The starting design is a nanobody that sits against a helical surface of its target, the terminase small subunit, using all three CDRs and part of its framework.

Target sequence: MSTFAVFGMTLDVAMAEARKTIKTTRPDPKRPGHKIELSVEDWLIKVTQKAEQIMGGVRLKQLSPLFDAPQYAEHFIELARKGSKCRDMRIKAKRALLDAQGEPLINPKTKAPKVGFTEWPPKEESKVAVAPAQRV

Starting nanobody: QLQLVESGGGLVQPGGSLRLSCEASGFTGIIILVGWYRQAPGKQRELVAVIIFDGWLYYADSVKGRFTISRDNAKNTVYLQMNSLRPEDTAIYYCAALTRKGGEYRRYWGKGTPVTVSS

Predicted structure:
């Protein structure tokens, strides 16, 4: 059962997102309803500017698949730092969520325990207690 | 200052091959892309191929399937492998880089390397 993933942002991911977001055309200001093609260079400048905006922000994304142990996530971070600029890289554990009394939070419709990502390693003092992550 | 030095141009018969090289030196910022451009006599310079720092590639339609851009980071060199050359590929080929440093985008050009495709 996989229990750990890497969250953060890398310049490679930001560039890929920016290429999906930035259009290759823009409205022609002189001819309403018409579009002008951007040159590849102008488009890539806009893509790069958007990616830099994403890197300067605070949003994180899951960057890795789920791993069965945090050591694999640590290794993923190590490799990612070699390949690209990284921002705010952290490991999160996917586990049952607990209330302040240490009891599982339950989805009232499904009657199943709520599952979510929490910080790893756990903080010593937390307002919300979490189930221990599976360790190997 | 970034310096770009092209090499590998020359005279070749139709159907032949050449490999152009663009060696970069003297830069400490970020090279966002390296591109190959060409300019035939009496024509405007046109973009041929681009490689960006994350490995994304672009080719003009006129060269797709015949030209391949690649990079050797250990040598700070970008290559353009040109296969199945045609007379209309005759041009001066320029290496260019787009850089980013301190919020500024700047373009640098090499001096060019001539390619002639002729019987």

Numbering is sequential along each chain and follows no antibody scheme. In CDR2, Phe53 rests on target Leu11 and Met15, Asp54 pairs with target Arg19, and Trp56 lies against target Arg19, Trp43 and Leu44. Binder Leu33 and Ile52 also meet that leucine, while binder Leu47 and Tyr58 cover target Val40. In CDR3, Leu98 and Tyr105 share target Ile45, and Arg100 and Arg107 form salt bridges to target Glu52 and Glu41, respectively. All structures and binding outcomes here are computed, with no measurements behind them.

## Mutant 1: positions 30 and 53

With I30L+F53P, the starting design is predicted to be outperformed as a binder. Leu30 in CDR1 reaches target Leu11, where isoleucine made no stable contact. Pro53 gives up the phenylalanine's packing and only grazes target Asp12, against which binder Asp54 now settles. The new hydrophobic contact may offset the lost ring, although neither mutation is tested alone. This mutant becomes the parent, the best design so far.

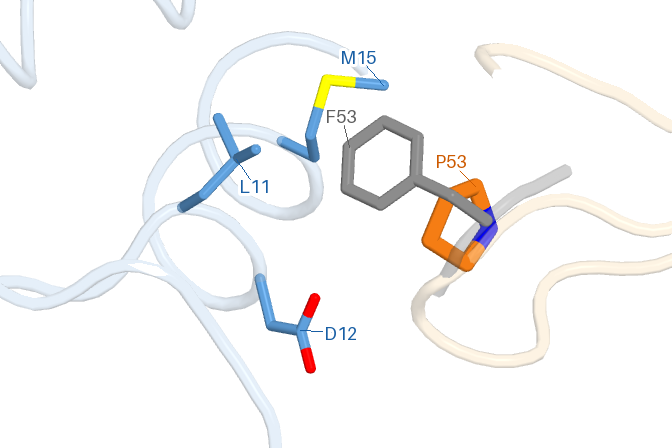
F53P near target Leu11, Asp12 and Met15, with the old side chain gray, the new one orange and target residues blue. In every panel, a dashed line is a polar contact in that particular model; only those that persist from model to model count as bonds in the text.

## Mutant 2: positions 54 and 56

The binder carrying D54V+W56F has a predicted affinity far below the parent's. No reliable complex emerges, so the new contacts are unknown. Valine cannot keep the salt bridge to target Arg19, and phenylalanine offers less surface than tryptophan to target Trp43 and Leu44. Either loss could be responsible.

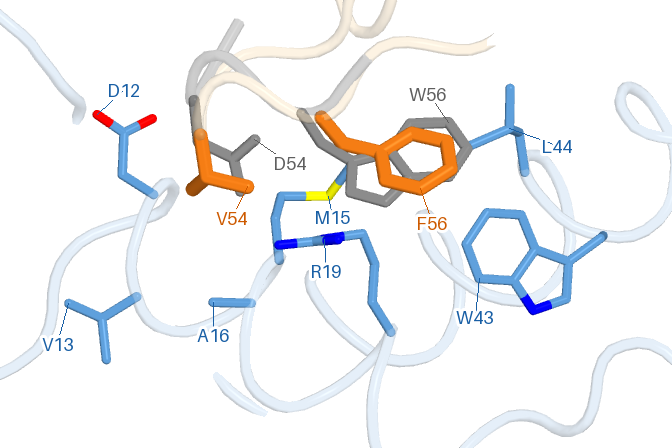
D54V+W56F beside target Asp12, Arg19, Trp43 and Leu44.

## Mutant 3: charges at 54 and 56

Under D54R+W56E, computed affinity drops steeply, and the binder cannot be placed with confidence. Arg54 would bring a positive charge toward target Arg19, while Glu56 would put a carboxylate where an aromatic ring covered nonpolar surface. Moving the acid along CDR2 does not appear to compensate.

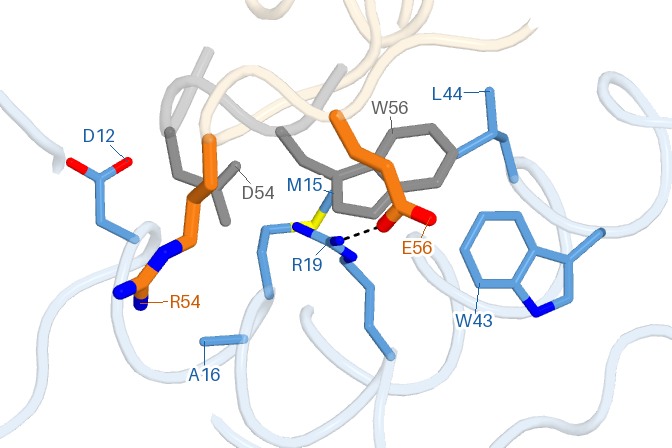
D54R+W56E with target Asp12, Arg19, Trp43 and Leu44.

## Mutant 4: positions 50, 100 and 105

Binding after V50M+R100A+Y105N is predicted to be much weaker, with no dependable bound structure. Ala100 cannot pair with target Glu52, and Asn105 removes the ring that lay on target Ile45. Binder Val50 only brushed target Val40 and Leu44, and the effect of methionine there cannot be separated from the CDR3 changes.

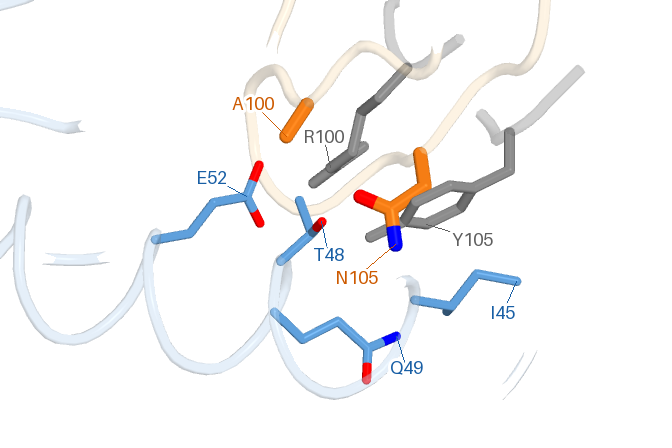
R100A+Y105N facing target Ile45, Thr48, Gln49 and Glu52.

## Mutant 5: positions 32, 56 and 105

If I32M+W56L+Y105I is introduced, the parent is expected to remain by far the better binder. The mutant's placement is uncertain. Both aromatic residues become smaller aliphatic ones, and flexible methionine replaces the isoleucine on target Thr48. All three stay nonpolar, which suggests that shape matters as well as hydrophobicity.

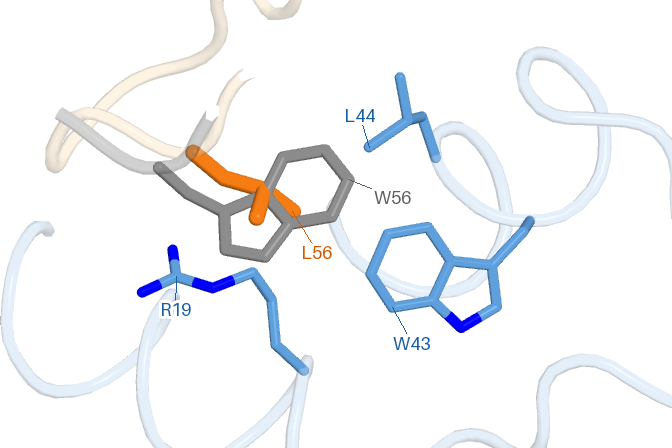
W56L beside target Arg19, Trp43 and Leu44.

## Mutant 6: positions 50, 56 and 105

For V50Y+W56D+Y105H, modelled affinity is greatly decreased, and no convincing binding mode is found. Aspartate might attract target Arg19, but it cannot reproduce tryptophan's broad packing. The bulkier Tyr50 and the more polar His105, replacing the ring on target Ile45, may add to the cost.

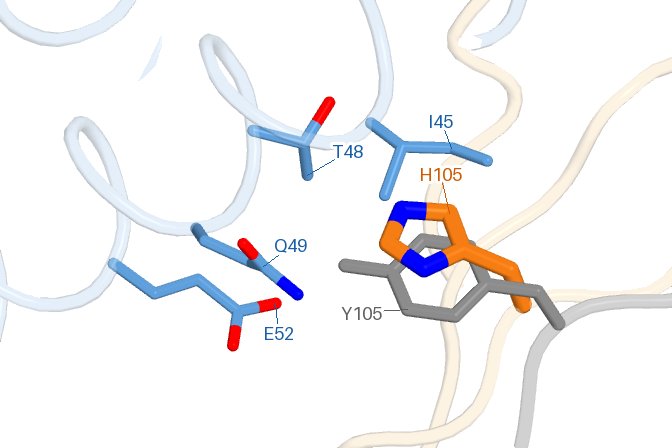
Y105H near target Ile45, Thr48, Gln49 and Glu52.

## Mutant 7: positions 56 and 105

Under W56Y+Y105M, predicted affinity falls sharply, again without a trustworthy complex. Tyrosine keeps position 56 aromatic but is smaller than the indole that spanned target Arg19, Trp43 and Leu44. Met105 substitutes a flexible chain for a flat ring. Even these fairly mild changes seem poorly tolerated together.

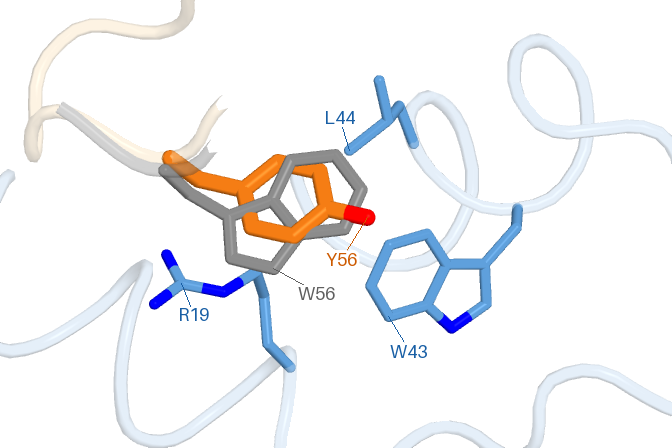
W56Y alongside target Arg19, Trp43 and Leu44.

## Mutant 8: positions 30, 52 and 105

Binding after L30T+I52S+Y105F is predicted to be about the same. Phe105 lies across target Ile45, Thr48 and Gln49, whereas the parent's tyrosine meets only the first. However, Thr30 leaves target Leu11, and Ser52 leaves target Leu44 and scarcely reaches Arg19. Binder Leu98 and Arg100 also lose packing. Gains and losses plausibly cancel, and the parent is retained.

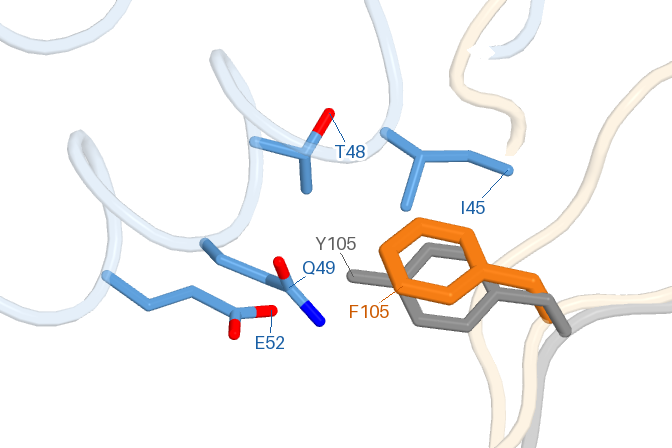
Y105F with target Ile45, Thr48, Gln49 and Glu52.

## Mutant 9: positions 58 and 100

Against Y58W+R100Y, the parent is predicted to be much the better binder. Trp58 rests on target Val40 as tyrosine did. Tyr100 still touches target Glu52 but cannot form the salt bridge. The lost charge pair is a plausible explanation, though the added bulk at 58 may contribute.

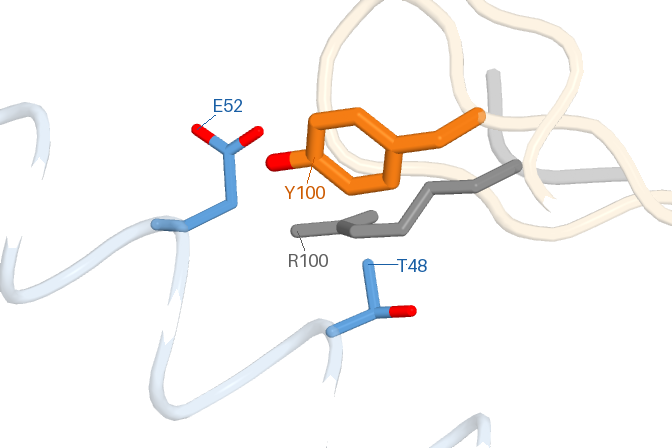
R100Y beside target Thr48 and Glu52.

## Mutant 10: positions 56 and 98

The W56Y+L98I binder shows a large decrease in computed affinity. Tyr56 keeps target Arg19 and Trp43 but no longer reaches Leu44, and residue 98 shifts from target Ile45 to Glu41. Both mutations withdraw packing from neighbouring hydrophobic residues on one helix, a likely source of the decline.

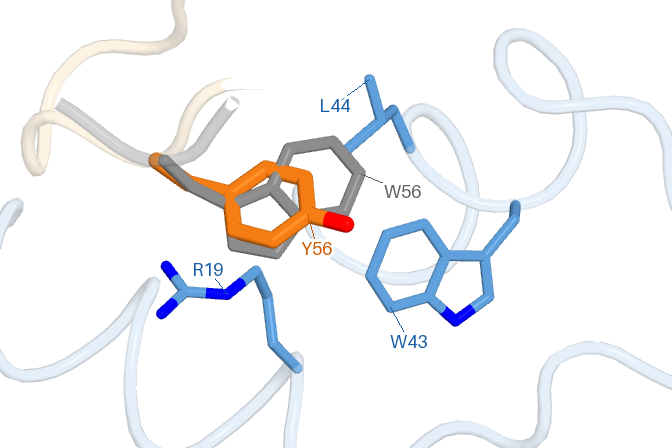
W56Y near target Arg19, Trp43 and Leu44.

## Mutant 11: positions 50 and 105

Under V50L+Y105R, expected affinity goes down. Leu50 and Trp56 gain packing on target Val40, binder Asp54 adds a hydrogen bond to the backbone of target Ala16, and Arg105 still meets target Ile45. Binder Leu30 loses target Leu11. These contacts do not clearly explain the result, though arginine may suit the nonpolar isoleucine less well than a ring does.

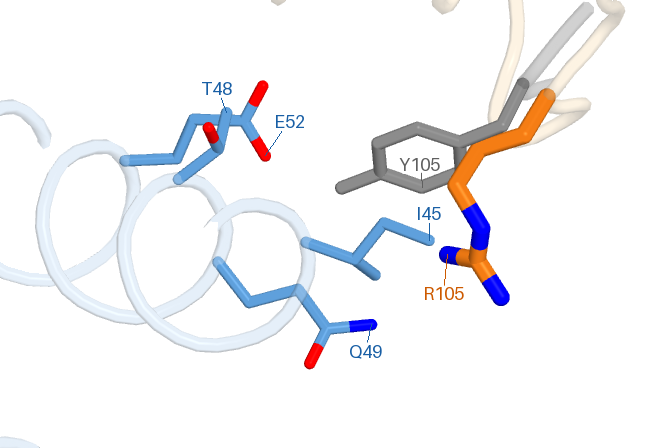
Y105R facing target Ile45, Thr48, Gln49 and Glu52.

## Mutant 12: positions 33, 53 and 107

Binding after L33I+P53Y+R107Y is modelled as far weaker. Ile33 keeps target Leu44, and Tyr53 gains packing around target Leu11, with hydrogen bonds to target Ser84 and the Lys85 backbone. Tyr107 loses the salt bridge to target Glu41, and binder Leu98 comes off target Ile45. The new hydrogen bonds apparently cannot offset the other changes.

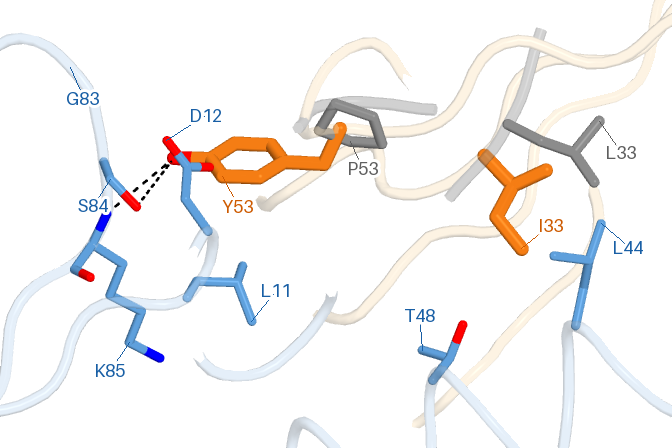
L33I+P53Y among target Leu11, Asp12, Leu44, Ser84 and Lys85.

## Mutant 13: positions 32 and 54

If I32V+D54F is made, the parent stays far ahead in predicted binding, and the mutant has no well-defined pose. Val32 shortens the side chain that met target Thr48, while Phe54 removes the partner of target Arg19. Together with the valine and arginine mutants at 54, this suggests that the aspartate matters.

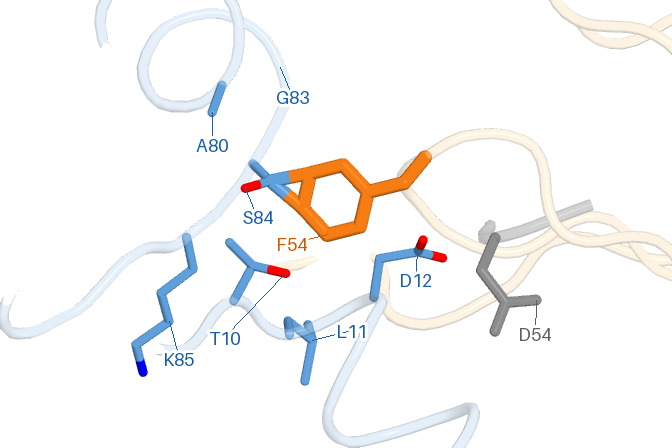
D54F with target Leu11, Asp12, Ser84 and Lys85.

## Mutant 14: positions 52 and 105

With I52T+Y105F on the binder, predicted affinity is increased. Phe105 again extends from target Ile45 to Thr48 and Gln49. Thr52 releases target Arg19 but, unlike serine, holds Leu44, perhaps through its methyl group. Binder Trp56 gains target Val40, while binder Arg100 loses packing on target Glu52. Keeping Leu30 and the contact at 52 may explain the difference from mutant 8. This mutant becomes the parent.

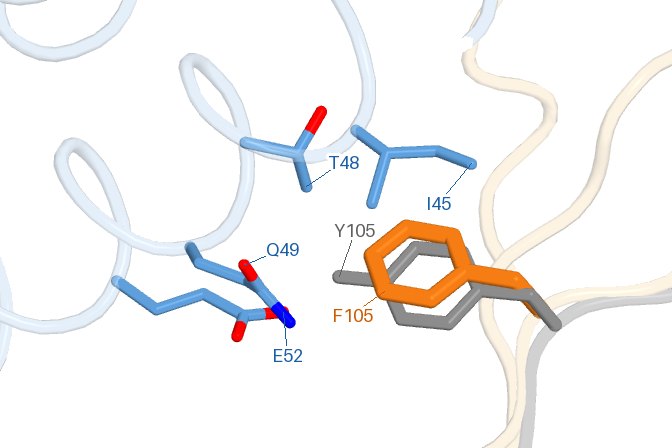
Y105F alongside target Ile45, Thr48, Gln49 and Glu52.

## Mutant 15: positions 30, 52 and 107

Under L30R+T52H+R107Q, computed affinity falls a long way. Arg30 adds a salt bridge to target Glu52, and His52 trades target Leu44 for Met15 and a hydrogen bond to Arg19. Gln107 merely skims target Glu41, its former charge partner, and binder Asp54 sits close to the like-charged target Asp12. Repulsion and lost contacts may outweigh the new polar interactions.

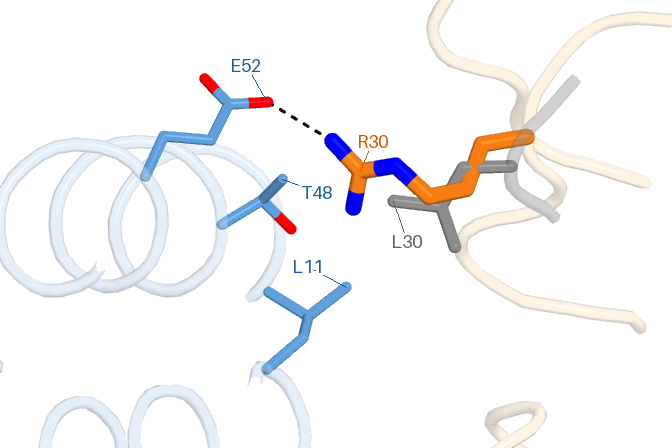
L30R near target Leu11, Thr48 and Glu52.

## Mutant 16: positions 33, 53 and 107

Binding after L33F+P53F+R107E is predicted to be stronger. Phe33 keeps target Leu44 and adds Glu41, against which binder Tyr37 also packs. Phe53 restores the original contacts with target Leu11 and Met15, where proline had no lasting contact, while binder Leu30 disengages. Glu107 forfeits the salt bridge to target Glu41 and finds no stable partner. Aromatic packing probably outweighs that loss, so the broken bridge alone is unlikely to explain mutants 12 and 15. All three mutations are kept.

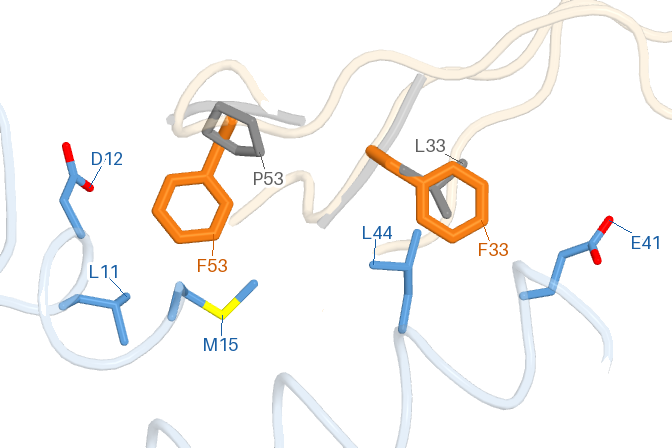
L33F+P53F among target Leu11, Asp12, Met15, Glu41 and Leu44.

## The preferred interface

Mutant 16 is the best design overall and is predicted to bind far better than the start. It carries I30L+L33F+I52T+Y105F+R107E, with position 53 back at phenylalanine.

Final nanobody: QLQLVESGGGLVQPGGSLRLSCEASGFTGLIIFVGWYRQAPGKQRELVAVITFDGWLYYADSVKGRFTISRDNAKNTVYLQMNSLRPEDTAIYYCAALTRKGGEFREYWGKGTPVTVSS

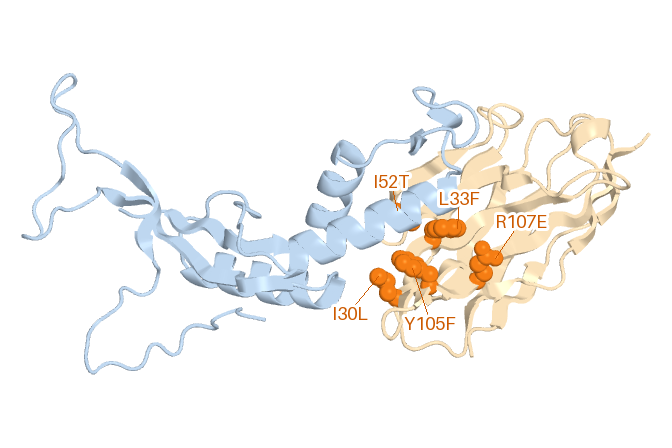
The final complex, with the target pale blue, the binder pale orange and side chains that differ from the start as orange spheres.

The predictions favor broad aromatic cover of the target's nonpolar helical surface: Trp56 across target Arg19, Val40, Trp43 and Leu44, Phe33 on target Glu41 and Leu44, Phe53 on target Leu11 and Met15, and Phe105 along target Ile45, Thr48 and Gln49. Binder Ile32, Leu47, Thr52, Tyr58 and Leu98 complete the packing, and Tyr37 hydrogen-bonds to target Glu41. The predictions also favor two charge pairs, Asp54 with target Arg19 and Arg100 with target Glu52, whereas the pair at binder position 107 appears dispensable.

The changes to avoid, on these predictions, are replacing Trp56, even with another aromatic, removing the charge at 54 or 100, and putting aliphatic or strongly polar residues at 105. Because every mutant combines mutations, each preference remains an inference from the series as a whole.